Side-chain swaps in a minibinder against a poly-gamma-glutamate synthesis protein

The target is the poly-gamma-glutamate synthesis protein (capsule biosynthesis protein) of Desulfotruncus arcticus.

Target sequence: MVCAAVFVILASLPGSKITASRTLSADLNENGTPEHYLLAGHRLTVRENDTVLWQSPPAWRITDFALGDADNDGTVNLLLSLWKKGSFGPVKPFWIDGEDQSYKNHLFVYRLHGNTMQPGWCSSDLDRPIVSFTVRDINGDGMNELVVQEGHYRRTASGIYTVDKNKPTGTAFLKWNEWGFAVLRGQDDSI

Starting binder: MSEEARKRWVPSYPAFGGEDEELTDEQKILILLHQVRNAVMEKARKSKNPDKILELFDELRKKVEKIIEEGVDFDKALEEMKKYFEIIMKIQ

Here is the predicted structure of the unmutated complex.
């Protein structure tokens, strides 16, 4: 089920080499050959053997990822926690004034179909930033939830949002419902 | 206090091949309809009349789907979405 080797150690010394932040392996396209999912320098690279199948855009700052069946259709997906400019993707809602210039946290679901990585679901700016998350079946009913450690935004003097390290995290549970994630009320406590 | 917890949806936009892909008029319509749905669901959560709000959105969805089927007219679809959006957002 899980083919993973995960090491999150960074050494920041003058002249030293930066090691990879995190690697997972899985066969998402079910062709019998695992892909390797490498997060390094806030960029995700997906390889199968010697072939790069996909690389995240350089404008994204990816801070976490997971492999799991996020929409409970039996297919394992790539889930990304990332920071990017713009809340609404390629089309701004007609009732929103101004340019879409926010820089906040997002949750994306991507799907590997054959050798093609495609977006499956993309959040707008999240109300609270994700510090970490996992995909698991919380209550044993055969359906996965996302267990999310939520932080709080802090706006810097320059107007950029980051995670506020002085505020505690909280646990949220997200459940896929045919066309998106809903927040489950009354499940803020760790299980 | 209420055990009648209401679902809060994570706002989203449809995934049509990533941020660099050029969009057709149909794709733009579908993205806008999805964004209207996000606003409508949030309005319904807070409204005294959620069933009417959802019924009106379902009417809009059917009209927009018909416009797409009959020859994709972006301006016509946008006008329907604006019309329904105004009506829905004024419901208590």
């Amino acid at each position: 089920m899980v083919c993973a080797a995960v090491f999150v150690i960074l050494a920041s010394l003058p002249g030293s080499k930066i090691t990879a932040s995190r690697t997972l392996s899985a066969d998402l396209n079910e062709n019998g050959t695992p892909e390797h999912y490498l997060l390094a320098g806030h960029r995700l690279t997906v390889r199968e053997n010697d072939t790069v199948l996909w690389q995240s855009p350089p404008a994204w700052r990816i801070t976490d990822f997971a492999l799991g069946d996020a929409d409970n259709d039996g297919t394992v997906n790539l889930l990304l926690s990332l920071w990017k400019k713009g809340s609404f993707g390629p089309v701004k809602p007609f009732w929103i004034d101004g340019e879409d210039q926010s820089y906040k946290n997002h949750l994306f679901v991507y799907r590997l179909h054959g050798n093609t990585m495609q977006p499956g679901w993309c959040s707008s700016d999240l109300d609270r930033p994700i510090v970490s998350f996992t995909v698991r079946d919380i209550n044993g009913d055969g359906m996965n939830e996302l267990v999310v450690q939520e932080g709080h935004y802090r706006r810097t003097a320059s107007g950029i949002y980051t995670v506020d390290k002085n505020k505690p995290t909280g646990t949220a549970f997200l459940k896929w419902n045919e066309w998106g994630f809903a927040v489950l009320r009354g499940q803020d406590d760790s299980i | 206090m209420s055990e009648e917890a209401r679902k809060r949806w994570v706002p989203s936009y449809p995934a049509f091949g990533g941020e660099d892909e050029e969009l057709t008029d149909e794709q733009k319509i579908l993205i806008l309809l999805h964004q209207v749905r996000n606003a409508v669901m949030e309005k319904a959560r807070k409204s005294k009349n959620p069933d009417k709000i959802l019924e009106l959105f379902d009417e809009l969805r059917k009209k927009v789907e018909k416009i797409i089927e009959e020859g994709v007219d972006f301006d016509k679809a946008l006008e329907e979405m604006k019309k329904y959006f105004e009506i829905i957002m004024k419901i208590q």

All structures and effects described here are computed predictions, and none has been checked by experiment.

1. Q: What does R37M, in the binder's first helix, do? A: Predicted binding is essentially unchanged. Both arginine and methionine lie against target W179, which suggests that this contact needs no positive charge. The starting design remains the parent, the best design so far and the basis for the next variant.

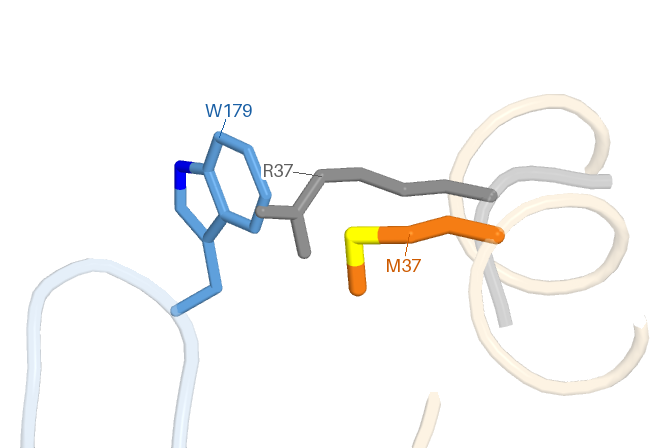
R37M beside target W179, with the old side chain gray, the new one orange and target residues blue. Here and below, any dashes link polar atoms that lie close in one sampled model; the text follows the consensus of the predictions, so the two can differ.

2. Q: How does L33F, in the same helix, fare? A: The modelled interface improves, and this variant becomes the parent. Neither side chain touches the target consistently, so contacts do not explain the gain.

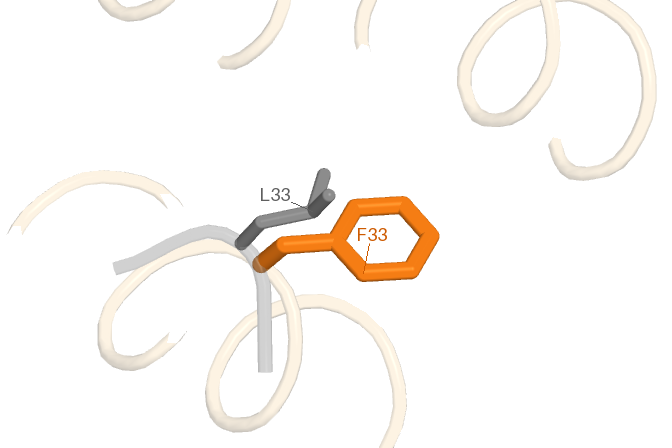
L33F, with no target residue near enough to draw.

3. Q: What follows from the loop swaps E4D/R8F/L23F? A: A large predicted loss, so the parent stays. The binder shifts, and position 8 loses its backbone hydrogen bond and packing with target V183. Position 4 no longer grazes target W179, while F23 still meets target P90. No single swap can be blamed.

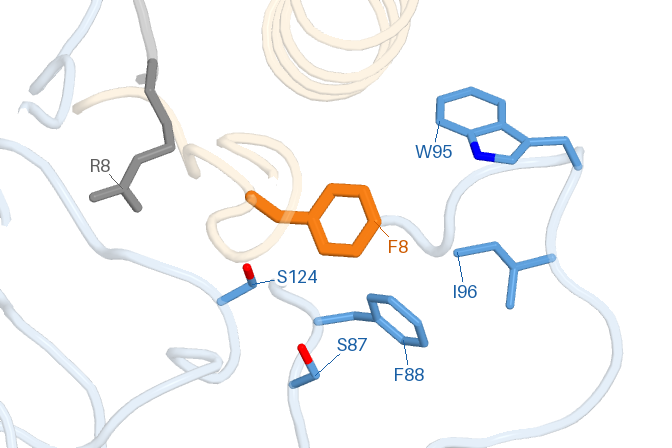
R8F with target S87, F88, W95, I96 and S124, the parent superimposed on the variant's pose.

4. Q: What happens with V10A/L32S/F85Q? A: Predicted binding is greatly reduced, and the variant is dropped. In the parent, V10 nestles against target W121, L174 and F181, L32 meets target V91, and F85 meets target F94 and W95. The variant cannot be placed reliably on the target, plausibly because it sheds hydrophobic surface at two patches at once.

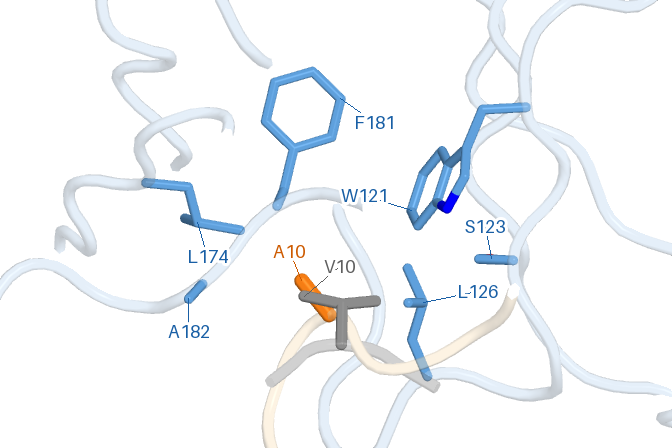
V10A with target W121, S123, L126, L174, F181 and A182.

5. Q: What does the loop swap K7Y do? A: It leaves predicted binding about level and is not kept. Lysine's hydrogen bond to target N177 gives way to tyrosine resting against target A182, perhaps an even trade. Elsewhere, binder H34 reaches target W179, while binder E4 nears the like-charged target E178.

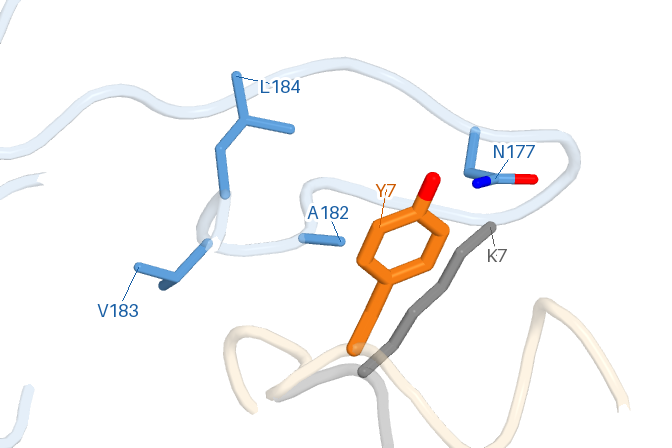
K7Y with target N177, A182, V183 and L184.

6. Q: How does Q35L/K82S/F85N, spanning the first and third helices, compare? A: It is predicted to bind more weakly and is discarded. Leucine touches target F88 and P93 but cannot reproduce glutamine's hydrogen bond to the backbone of target V91. Positions 82 and 85 still meet target F94, yet 35 and 85 both lose target W95. Either kind of loss could contribute.

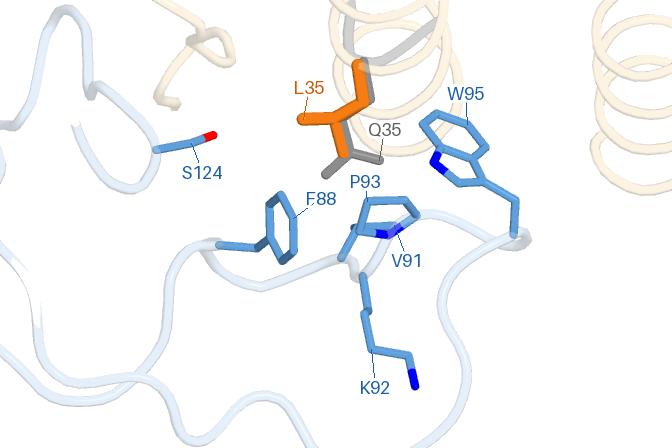
Q35L with target F88, V91, K92, P93, W95 and S124.

7. Q: What is the effect of Y13M, in the binder's strand? A: The modelled interface deteriorates sharply, so Y13 stays. Methionine keeps the backbone hydrogen bond to target C122 and contact with target F88 and G89, exchanging target S123 for F108. Binder K7 and S12 lose their hydrogen bonds to target N177 and W121. The flat ring may seat the strand better than a flexible chain does.

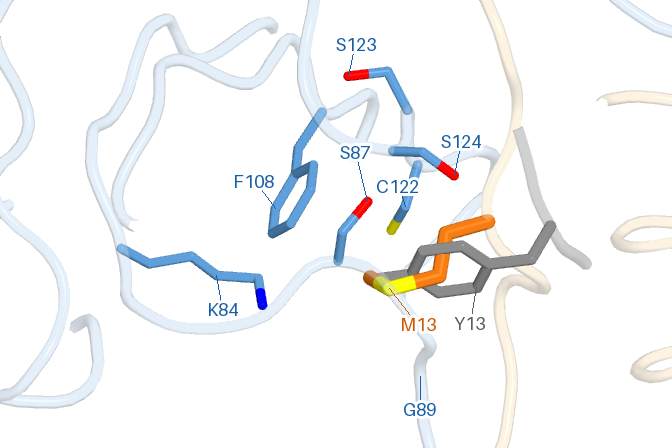
Y13M with target K84, S87, G89, F108, C122, S123 and S124.

8. Q: What comes of P11E/S12L/L78K? A: Predicted binding falls steeply, and the parent stands. The binder docks differently: positions 11 and 12 give up hydrogen bonds to target S124 and W121 and move toward target A182 through R185. K78 still touches target F94. Leucine may be too bulky at 12, though that swap is not isolated.

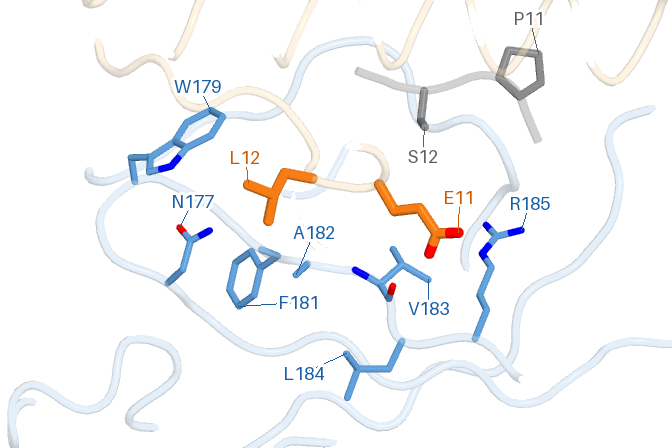
S12L and P11E with target N177, W179 and F181 through R185, the parent superimposed on the variant's pose.

9. Q: What does P11N, just before the strand, do? A: Predicted binding is reduced, and proline is retained. Both residues make the same backbone hydrogen bond with target S124, so the contacts leave this loss unexplained.

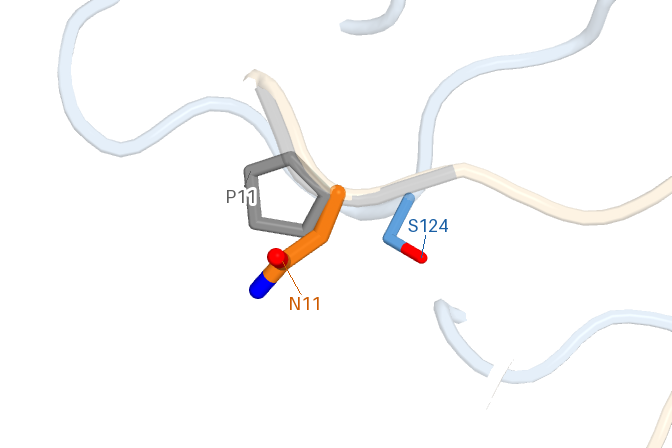
P11N beside target S124.

10. Q: How does K7Y/N38Y/A39E fare? A: It brings a predicted gain and becomes the parent. Neither tyrosine holds a lasting contact, and E39 meets target W95 as alanine did. Elsewhere, binder A15 gains a backbone hydrogen bond with target G120, and binder P11 and L32 settle against target S124 and F94, respectively. Since K7Y alone is neutral, the gain probably involves at least one of the helix swaps.

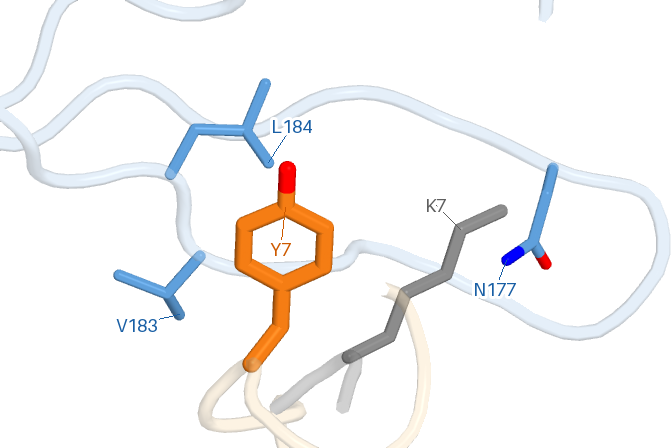
K7Y with target N177, V183 and L184.

11. Q: What follows from the loop swap W9F? A: A predicted loss, so tryptophan stays. Phenylalanine keeps target N177 and A182 and adds target W179 and G180, but loses target F181. Binder A15 also loses its backbone bond to target G120. The larger indole may hold this loop in better register.

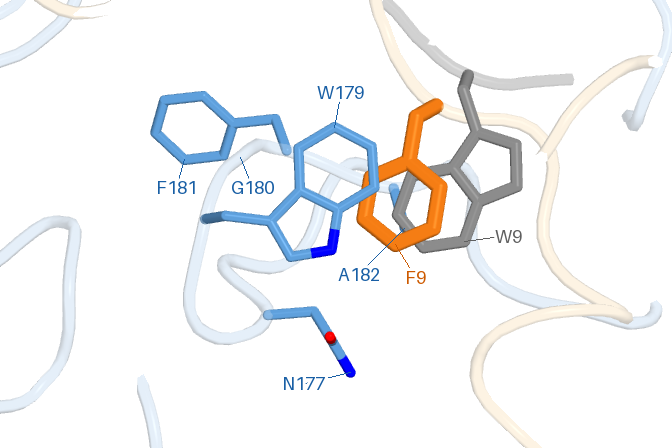
W9F with target N177 and W179 through A182.

12. Q: What does R8E, in the same loop, do? A: Predicted binding is about the same, and the parent is kept. Glutamate preserves the backbone hydrogen bond and packing with target V183. It forms a salt bridge with target R185 but sits near the negative target D127, and these effects may cancel.

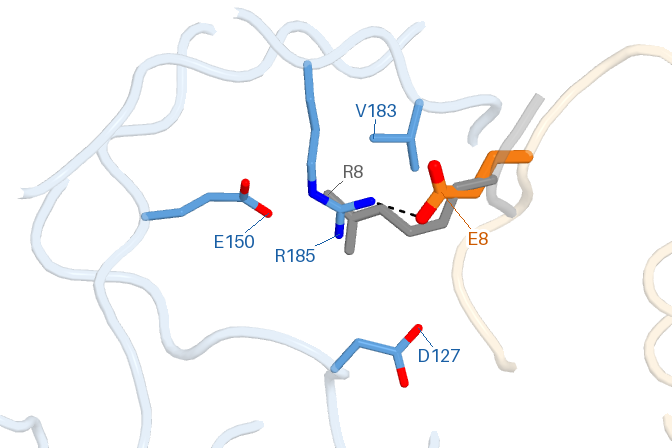
R8E with target D127, E150, V183 and R185.

13. Q: How does Y7E/A15R/L23A, all in loops, compare? A: It is predicted to bind far more weakly and is set aside. R15 touches target C122 but loses alanine's fit against target P119 and G120, including the backbone hydrogen bond. E7 only brushes target V183, and A23 still meets target P90. Crowding at 15 is a plausible cause, though the swaps are not separated.

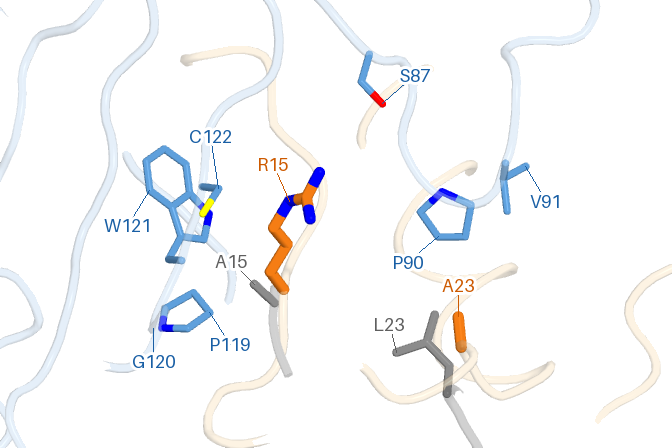
A15R and L23A with target S87, P90, V91 and P119 through C122.

14. Q: What happens with P11K/S12G/G17A, in and around the strand? A: Predicted binding is improved, making this the parent. K11 keeps the backbone bond to target S124, and A17 rests against target Q118, which glycine only grazed. G12 gives up serine's hydrogen bond to target W121, while binder Y38 now bonds to that tryptophan and to the backbone of target W179. Removing serine may make room for Y38, but no swap earns the credit alone.

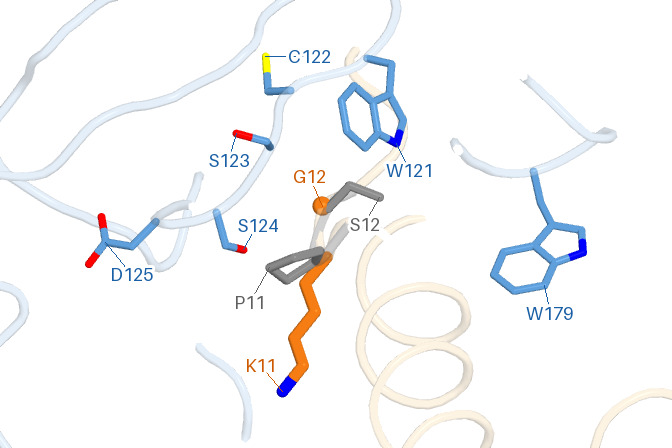
S12G and P11K with target W121 through D125 and W179.

15. Q: What is the effect of Y13W/Y38Q/E39L? A: The modelled interface deteriorates, and the swaps are dropped. W13 spreads onto target F88, S123 and S124, and L39 keeps target W95. Q38 still touches target W179 but lacks both of tyrosine's hydrogen bonds, a loss that may outweigh the wider contact at 13.

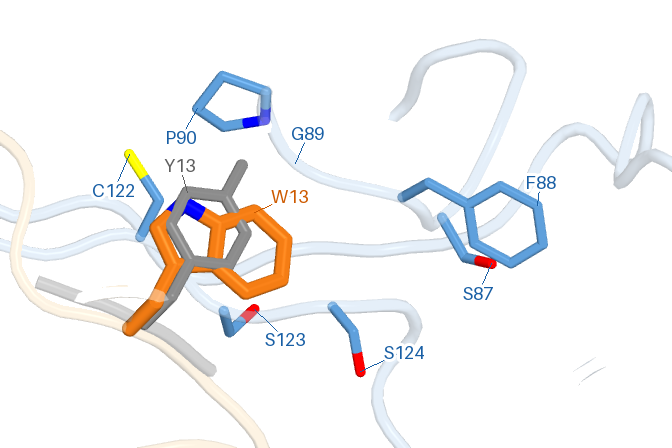
Y13W with target S87 through P90 and C122 through S124.

16. Q: What comes of K11P/G12S/A15D? A: Predicted binding is reduced, so the parent holds. Restored P11 lies against target S124, and S12 regains its hydrogen bond to target W121 as binder Y38 loses its own. D15 keeps target P119 but loses target G120 and W121. The cost could come from the reversions, from a charge in alanine's snug site, or from both.

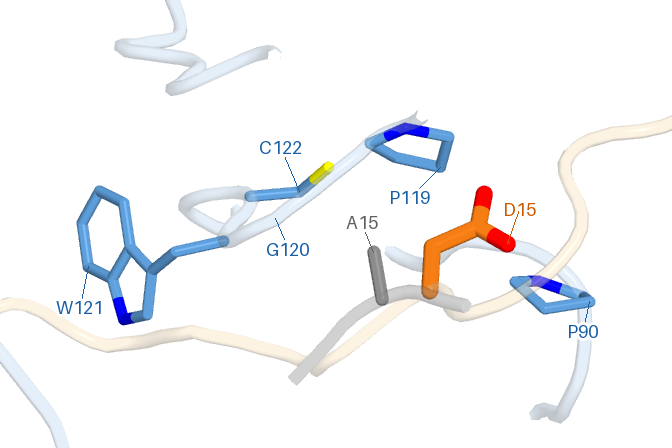
A15D with target P90 and P119 through C122.

17. Q: How does P14V/A17T/V36I fare? A: It is predicted to bind more weakly and is not kept. V14, like proline, only skims target G120 and W121, and I36 keeps target F94 and W95. T17 loses target Q118, while binder A15 and M81 lose target W121 and F94, respectively. The extra bulk at 17 or 36 may disturb neighbouring contacts.

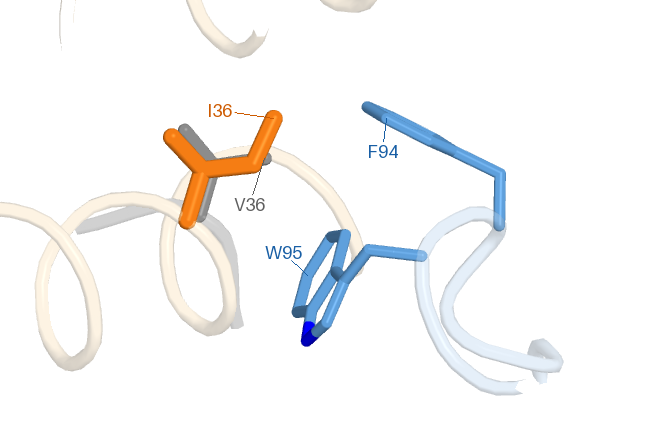
V36I with target F94 and W95.

18. Q: What does A17S/Y38D/F85Q do? A: It gives a predicted loss, leaving the parent in place. S17 keeps target Q118, but D38 loses tyrosine's hold on target W121 and W179, and Q85 keeps target F94 without W95. Removing aromatic rings from two aromatic patches is a likely cause, though their shares are unknown.

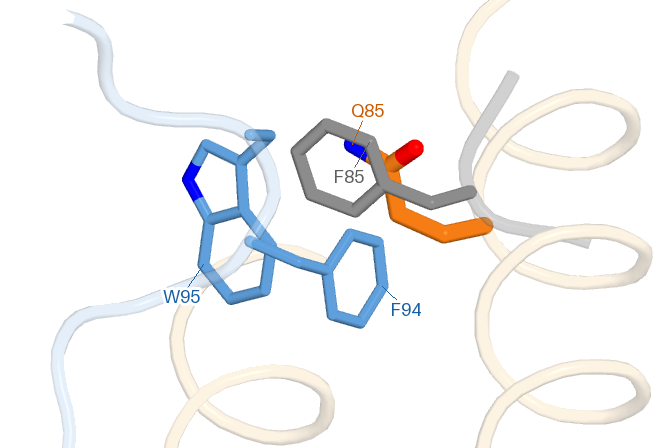
F85Q with target F94 and W95.

The best design is variant 14, which carries K7Y/P11K/S12G/G17A/L33F/N38Y/A39E. It is predicted to bind far more tightly than the starting design, and its interface is modelled with confidence.

Final binder: MSEEARYRWVKGYPAFAGEDEELTDEQKILILFHQVRYEVMEKARKSKNPDKILELFDELRKKVEKIIEEGVDFDKALEEMKKYFEIIMKIQ

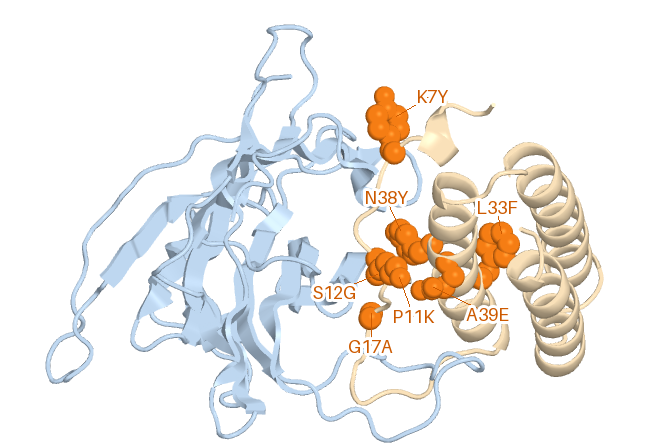
The final complex, with the target pale blue, the binder pale orange and side chains that differ from the start as orange spheres.

The predictions favor a binder with an extended segment whose positions 8, 10, 11, 13 and 15 make backbone hydrogen bonds to target V183, F181, S124, C122 and G120, respectively. Single swaps support tryptophan at 9 and tyrosine at 13, while position 8 accepts either charge. Combined swaps suggest, less firmly, a hydrophobic valine at 10, glycine at 12 and alanine at 15 and 17.

On the binder's helices, the predictions favor covering target V91, F94 and W95 with hydrophobic side chains such as L32, V36 and F85. Binder Q35 adds hydrogen bonds to the target backbone, and Y38 bridges target W121 and W179. Phenylalanine is preferred to leucine at 33 despite making no direct contact. The swaps to avoid are W9F, Y13M and P11N and, judging from combined variants, bulk at 12, large or charged residues at 15, glutamine or aspartate in place of Y38, and polar replacements for F85.